# Mutating a minibinder against an RNA 2',3'-cyclic phosphodiesterase

A leucine sits in a helix near the start of the target's chain, a greasy side chain just beyond an aspartate and a proline. The target is an RNA 2',3'-cyclic phosphodiesterase from an unclassified Bacteroidota bacterium, and the design is a helical minibinder of 69 residues. Every structure and verdict here comes from computation, and no affinity has been measured.

Target sequence: MRKIFLAIRIPIDPLSEVMIKELHRNFNFMDVRWIEPKYLHMTLKFFGPTNEKRIHKISESLQELFNDQKSIELTISKLAMFGSRGAPKVLWLGINEESQMKDFAKSIQENLDKIGLYADRQNFVPHISLGRIIKTNSSSFFQKQMKKYKIIELSSLMINEIVLLESIITNKGVDYKLISSFKLG

Starting binder: HSEEEEIERLLKMLERLKSGSEDSDVARIKLFRRIHRLYKKTTDEEIQKRLVEIAIELIEVSSEKQDKQ

The two are predicted to dock like this:
Amino acid sequence: MRKIFLAIRIPIDPLSEVMIKELHRNFNFMDVRWIEPKYLHMTLKFFGPTNEKRIHKISESLQELFNDQKSIELTISKLAMFGSRGAPKVLWLGINEESQMKDFAKSIQENLDKIGLYADRQNFVPHISLGRIIKTNSSSFFQKQMKKYKIIELSSLMINEIVLLESIITNKGVDYKLISSFKLG
Amino acid sequence: HSEEEEIERLLKMLERLKSGSEDSDVARIKLFRRIHRLYKKTTDEEIQKRLVEIAIELIEVSSEKQDKQ
Repeated sequence: MRKIFLAIRIPIDPLSEVMIKELHRNFNFMDVRWIEPKYLHMTLKFFGPTNEKRIHKISESLQELFNDQKSIELTISKLAMFGSRGAPKVLWLGINEESQMKDFAKSIQENLDKIGLYADRQNFVPHISLGRIIKTNSSSFFQKQMKKYKIIELSSLMINEIVLLESIITNKGVDYKLISSFKLG
Repeated sequence: HSEEEEIERLLKMLERLKSGSEDSDVARIKLFRRIHRLYKKTTDEEIQKRLVEIAIELIEVSSEKQDKQ
């Protein structure tokens, strides 16, 4: 059984790298497990533990779905968090195209329903995880920094590929192995 | 106005931050947003490189302040 998920890889241009470095520095008062920039992604569907036969069936179904899919434009536009103000858990980057991405994720699920991969209704929030918050060390300063970066413009991206990835736990954290690539456009 | 005029304005904003005459997190974010706006607008690779250089210097100014707290 392999833990798999469908995602968009987020390429980072030189200017956006500078801004991410700035965010790391401005949040250095906290204990954060930052995701390396090369692993930045937006998850579209999490499948969890999946056997090889099912992985093949998913890949074939998605290839058929994405054959006619045009390239996708995304604009990174905000810094946000999951969790509560008293117990924040994840820092993430949001996009302008939330409605369009929610519709896209819905169409993916509808296609997966056709091969028997039903899912309960989910509240999908398009996001690019930056890191897991281990400890804020100062709740008031955390809130101040979140207000300061509430609205950012980092990148406008043209997405030409969707990927099926495997999550692998290593000594250094989680690694992502490519299973399938779906070219868009 | 031209992209060179905007870069000159960005450099003046950066100089005010470096000298300490403007000491505001808001001013630094505003400067970065203006850098980003021109970066997205321009097709000139040399202008893009100069904008990245300005952003790096802006980050270094911010880092020095944090290291001292």

Each step mutates the parent sequence, meaning the best design so far. Mutations are always in the binder. At the outset, the binder cannot be placed reliably on the target, so its residues have no known partners.

Step 1. Q: Does Arg33His, in the binder's second helix, increase predicted binding, decrease it or leave it unchanged? A: Essentially unchanged. Trading the long, positive side chain for a compact ring leaves the placement uncertain, and the parent stays.

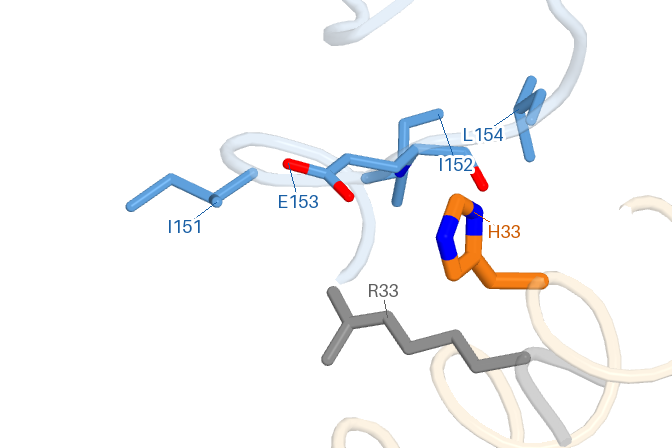
Arg33His near target Ile151, Ile152, Glu153 and Leu154, with the old side chain gray, the new one orange and the target's residues blue. The close-ups each come from a single predicted structure, whose polar contacts are dashed; the description keeps to bonds found in a majority of the models.

Step 2. Q: Would Tyr39Glu, further along that helix, give a better binder? A: No, it is predicted to be worse. An aromatic ring gives way to a negative charge, but with neither version reliably placed, contacts cannot explain the drop.

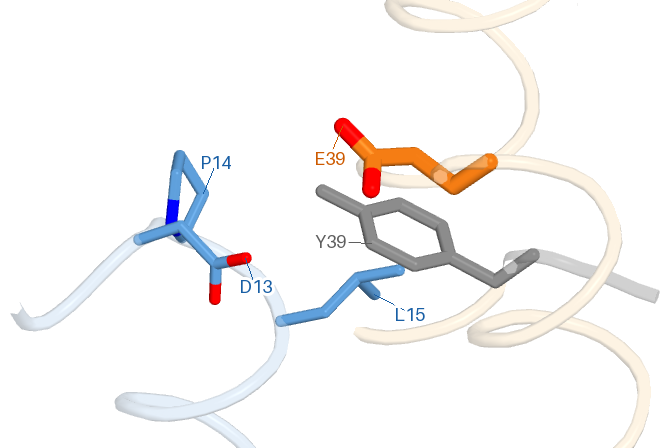
Tyr39Glu with target Asp13, Pro14 and Leu15.

Step 3. Q: Which is predicted to bind more strongly, the parent or Asp25Glu, early in the second helix? A: Neither; they look equivalent. The side chain grows by one carbon and keeps its charge, and the binding position remains unresolved.

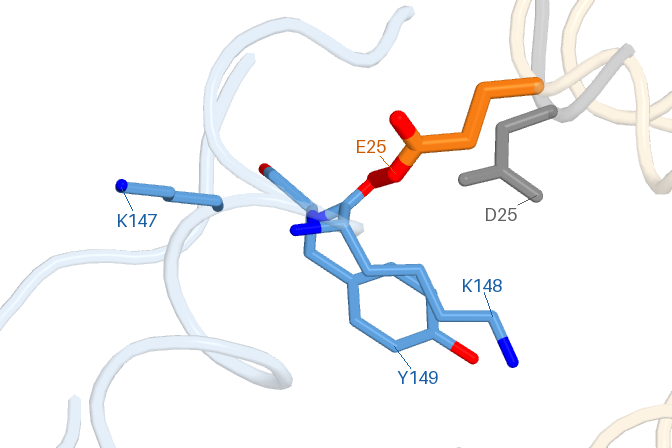
Asp25Glu with target Lys147, Lys148 and Tyr149, the old binder overlaid on the new pose.

Step 4. Q: Could Ala55Arg + Ile56Leu + Gln66Met, all in the third helix, weaken the interaction? A: Unlikely; predicted binding stays similar. There is still no dependable interface on which to judge the individual mutations.

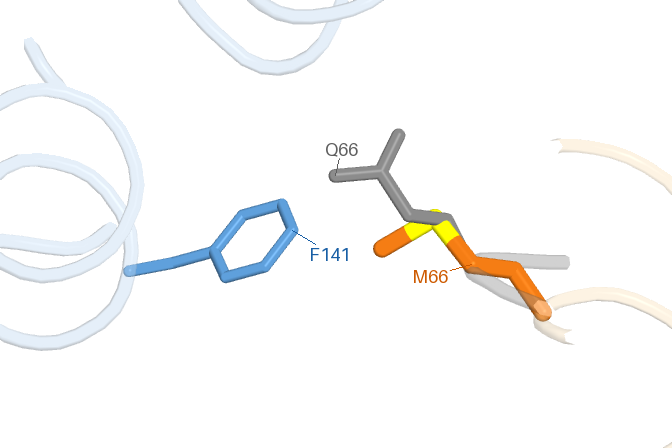
Gln66Met with target Phe141, the old binder overlaid on the new pose.

Step 5. Q: How does predicted binding respond to Asp25Tyr in the second helix, combined with Ser62Tyr + Gln66Asp in the third? A: It hardly moves. The added aromatic rings and relocated negative charge do not settle the binder anywhere.

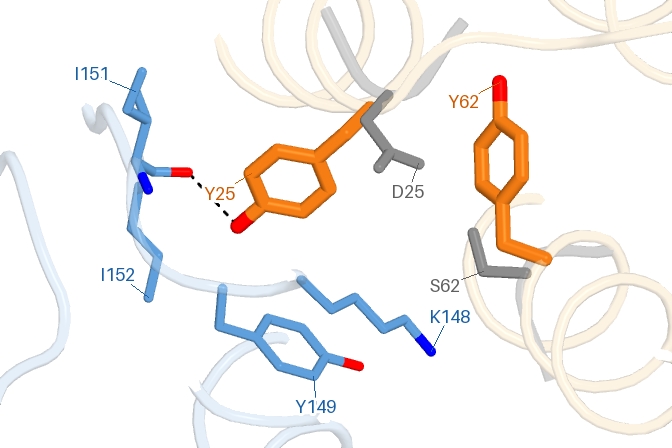
Asp25Tyr + Ser62Tyr with target Lys148, Tyr149, Ile151 and Ile152, the old binder overlaid on the new pose.

Step 6. Q: Would ordering Gln66Glu, near the binder's end, get me a better design? A: No, the prediction is for an equivalent one. Turning the amide into an acid leaves the placement in doubt, and the starting sequence remains the parent.

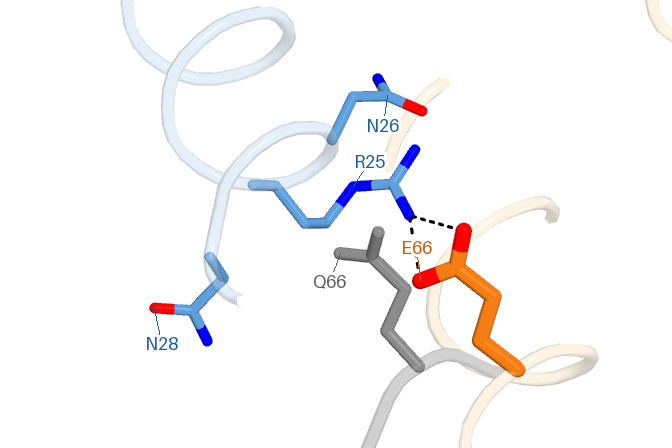
Gln66Glu with target Arg25, Asn26 and Asn28.

Step 7. Q: Rank Arg33Gly, which removes a second-helix side chain altogether, against the parent: which binds more strongly? A: The variant is predicted to, and it becomes the parent. The binder now takes up a definite position, with Gly33 just grazing target Glu153. Since histidine did not help here, the benefit probably comes from clearing space for a close approach, more than from losing the charge.

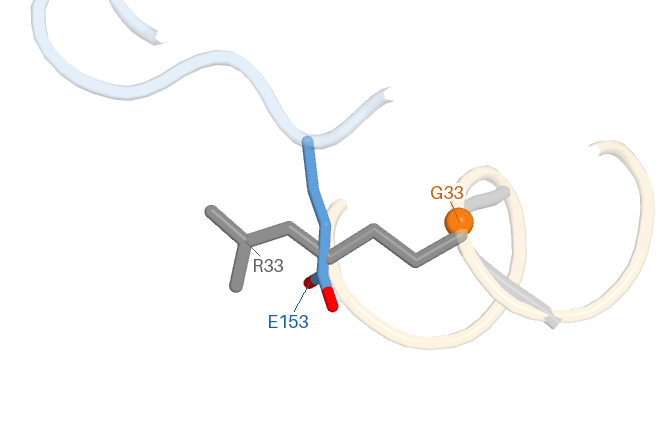
Arg33Gly with target Glu153, the old binder overlaid on the new pose.

Step 8. Q: Glu60, in the binder's third helix, forms a salt bridge with target Arg25. Could Glu60Ile weaken the interaction? A: Yes, predicted binding falls. Ile60 finds no lasting partner, and a hydrocarbon side chain cannot pair with arginine's charge, so the lost bridge is the likely cause.

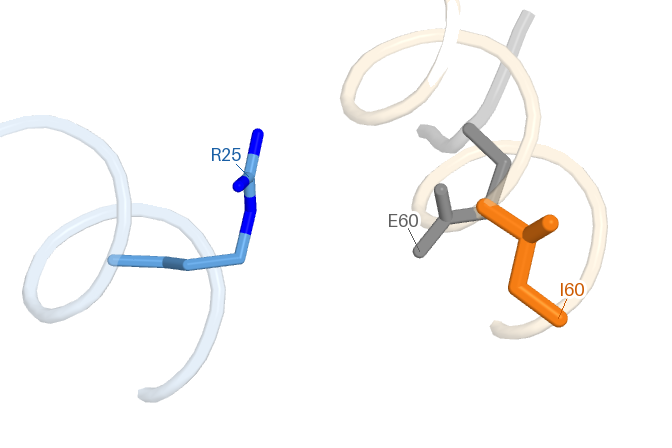
Glu60Ile with target Arg25.

Step 9. Q: In the binder's second helix, Arg28 has no consistent target partner and Lys30 brushes Glu153. His36 hydrogen-bonds to target Asp13 and the Ser155 backbone, and rests against Leu15, Leu154 and Ser155. What does Arg28Asp + Lys30Arg + His36Phe do to predicted binding? A: It decreases sharply, and the binder loses its defined position. Phenylalanine cannot make histidine's side-chain hydrogen bonds, which makes it a natural suspect, but the mutations are not tested separately.

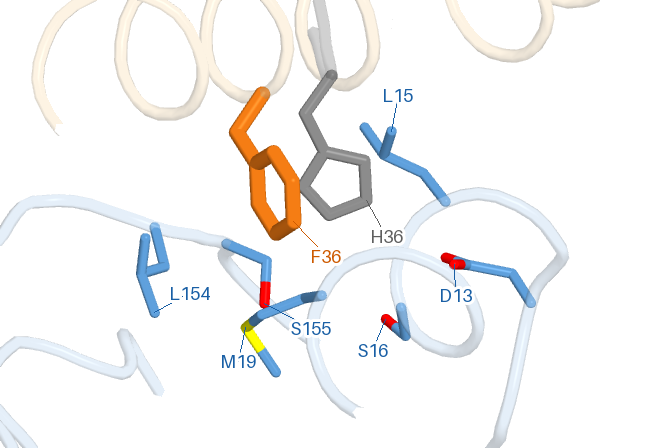
His36Phe with target Asp13, Leu15, Ser16, Met19, Leu154 and Ser155.

Step 10. Q: Ala55, in the binder's third helix, lies against target Leu15. Would Ala55Gly give a better binder? A: Yes, a much better one by prediction, and it is carried forward. Gly55 only skims Leu15 and Val18, and binder Val52 loses its packing against Leu15. Further along, however, binder Ser62 gains a hydrogen bond to target Lys148, and Gln66 bonds to Arg25 and Asn26. Glycine usually costs a helix some stability, but removing the methyl group may let this one settle at a better angle.

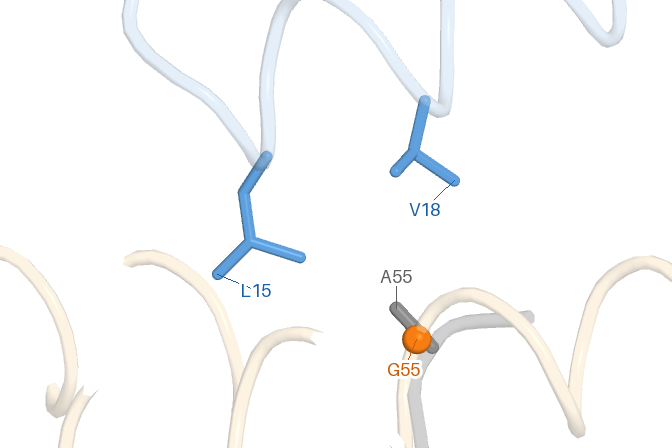
Ala55Gly with target Leu15 and Val18.

Step 11. Q: Next door, binder Ile56 presses on target Val18. Which is predicted to bind more strongly, Ile56Val or the parent? A: Neither has a clear edge, so Ile56 stays. The shorter valine makes only slight contact with Val18, and the bond from Ser62 to target Lys148 disappears. Both losses seem tolerable.

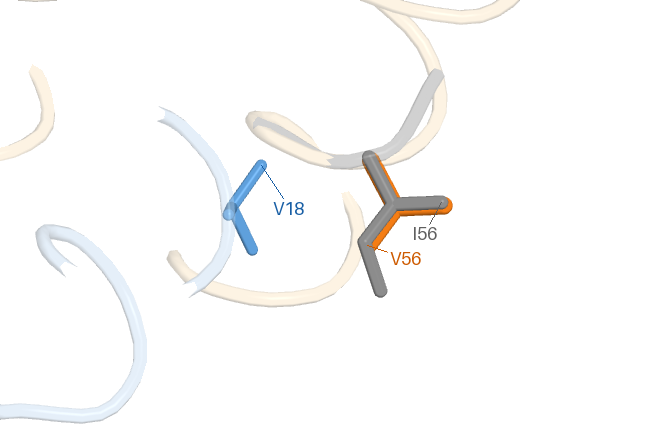
Ile56Val with target Val18.

Step 12. Q: Ile29, in the binder's second helix, nestles against target Ile151, Ile152 and Glu153. Could Ile29His weaken the interaction? A: Yes, it is predicted to. His29 keeps those neighbors, adds Tyr149 and hydrogen-bonds to the backbone of Lys148 and Ile151, while binder His36 gains a bond to Ser16. But binder Phe32 comes away from target Val18, and Gln66 loses its bond to Arg25. In this parent, the local gains may not cover the shifts elsewhere.

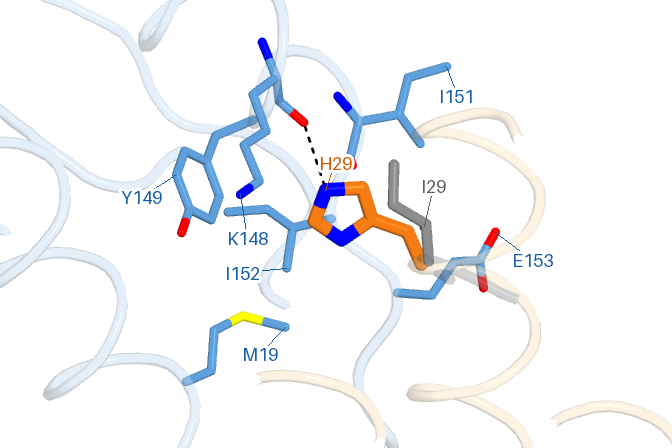
Ile29His with target Met19, Lys148, Tyr149, Ile151, Ile152 and Glu153.

Step 13. Q: Lys40, in the binder's second helix, forms a salt bridge with target Asp13 and leans on Ser155. Does Lys40Leu raise predicted binding, lower it or leave it alone? A: It lowers it greatly. Leu40 makes only glancing contact with Asp13, Ser155 and Ser156. Binder His36 gains a bond to Ser16 but stops packing against Asp13, and binder Arg37 loses both its salt bridge to Glu153 and its contact with Ser155. A greasy side chain appears ill-suited to this acidic, polar patch.

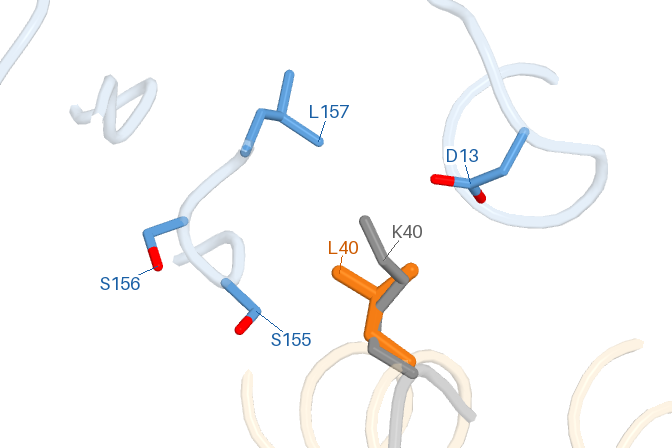
Lys40Leu with target Asp13, Ser155, Ser156 and Leu157.

Step 14. Q: Binder Ile29 still lies against target Ile151, Ile152 and Glu153. In the third helix, Val52 brushes target Pro14 and Leu15, and Ile59 rests on Val18 and Glu22. Would Ile29His + Val52Ile + Ile59Val give a better binder? A: Yes, the prediction improves, and all three mutations enter the parent. His29 makes the same contacts as in step 12, and His36 again bonds to Ser16. Ile52 adds a light touch on Val18, while Val59 keeps its predecessor's partners. Lost are the binder-to-target contacts from Phe32 to Val18, Tyr39 to Pro14 and Ser62 to Lys148. Because Ile29His alone is unfavorable, one or both third-helix mutations seem to accommodate or outweigh it, though the contacts do not show how.

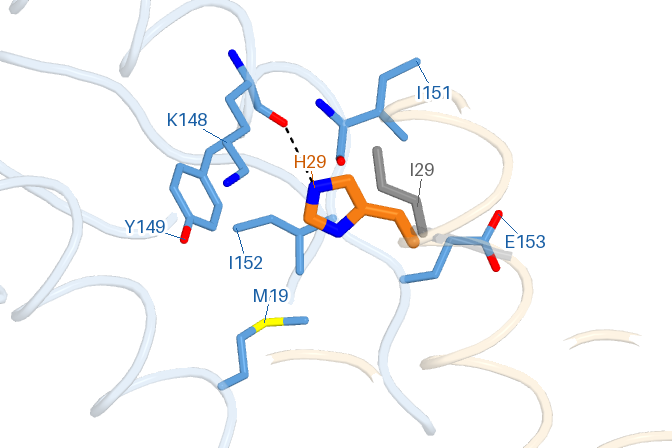
Ile29His with target Met19, Lys148, Tyr149, Ile151, Ile152 and Glu153.

Step 15. Q: Leu51, in the binder's third helix, is in slight contact with target Leu15. Which binds more strongly, Leu51Glu or the parent? A: The parent, by a wide predicted margin. The variant can no longer be placed reliably. So light a contact hardly explains this; the charge may be unwelcome beside Leu15, or it may disturb the packing of the binder's own helices.

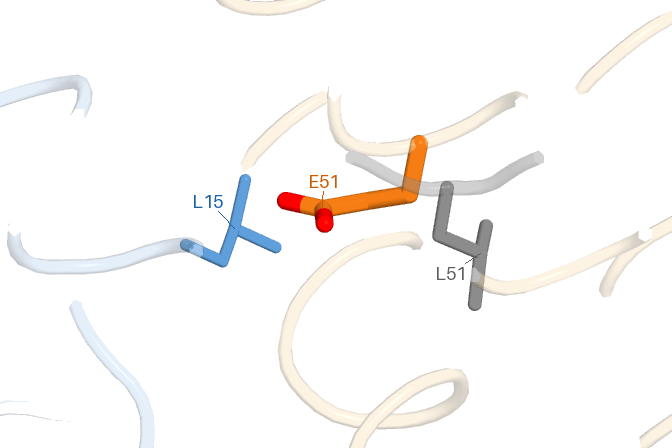
Leu51Glu with target Leu15, the variant overlaid on the earlier design's pose.

Step 16. Q: Binder Asp25 sits against target Lys148. Could Asp25Tyr weaken the interaction? A: Unlikely; predicted binding stays similar, and Asp25 is kept. Tyrosine rests on the same lysine, suggesting that the negative charge is dispensable. Binder His29 and Gln66 gain packing against Met19 and Lys148 respectively, while Lys40 loses it against Ser155.

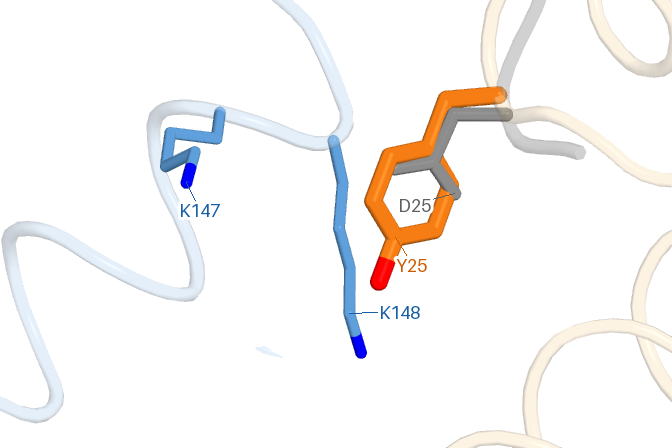
Asp25Tyr with target Lys147 and Lys148.

The best design overall comes from step 14 and carries Ile29His + Arg33Gly + Val52Ile + Ala55Gly + Ile59Val. It is predicted to bind far better than the start, with a confidently modelled interface.

Final binder: HSEEEEIERLLKMLERLKSGSEDSDVARHKLFGRIHRLYKKTTDEEIQKRLIEIGIELVEVSSEKQDKQ

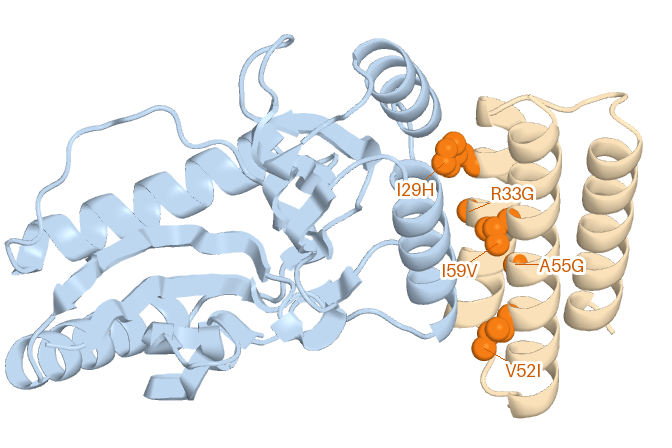
The final complex, with the target pale blue, the binder pale orange and side chains that differ from the start as orange spheres.

So what does this target want? The predictions favor hydrophobic cover for its Leu15, Val18 and Met19. Binder Phe32, Ile35 and Tyr39 gather around Leu15, with Phe32 also reaching Met19 and Leu154, while Ile56 and Val59 cover Val18.

Around that patch, they favor polar partners. Binder His36 hydrogen-bonds to target Asp13, Ser16 and the Ser155 backbone, Arg37 pairs with Glu153, and Gln66 bonds to Lys148. His29 bonds to the backbone of Lys148 and Ile151, but is favored only in company with Val52Ile + Ile59Val. Lys40 and Glu60 each outperform a hydrophobic replacement, although their earlier salt bridges are not evident in the final model.

The predictions also favor glycine at binder positions 33 and 55, apparently to leave room for the target, while position 25 is forgiving. They argue against glutamate at 39 or 51, against trading the charges at 40 and 60 for greasy side chains, and against the combination Arg28Asp + Lys30Arg + His36Phe.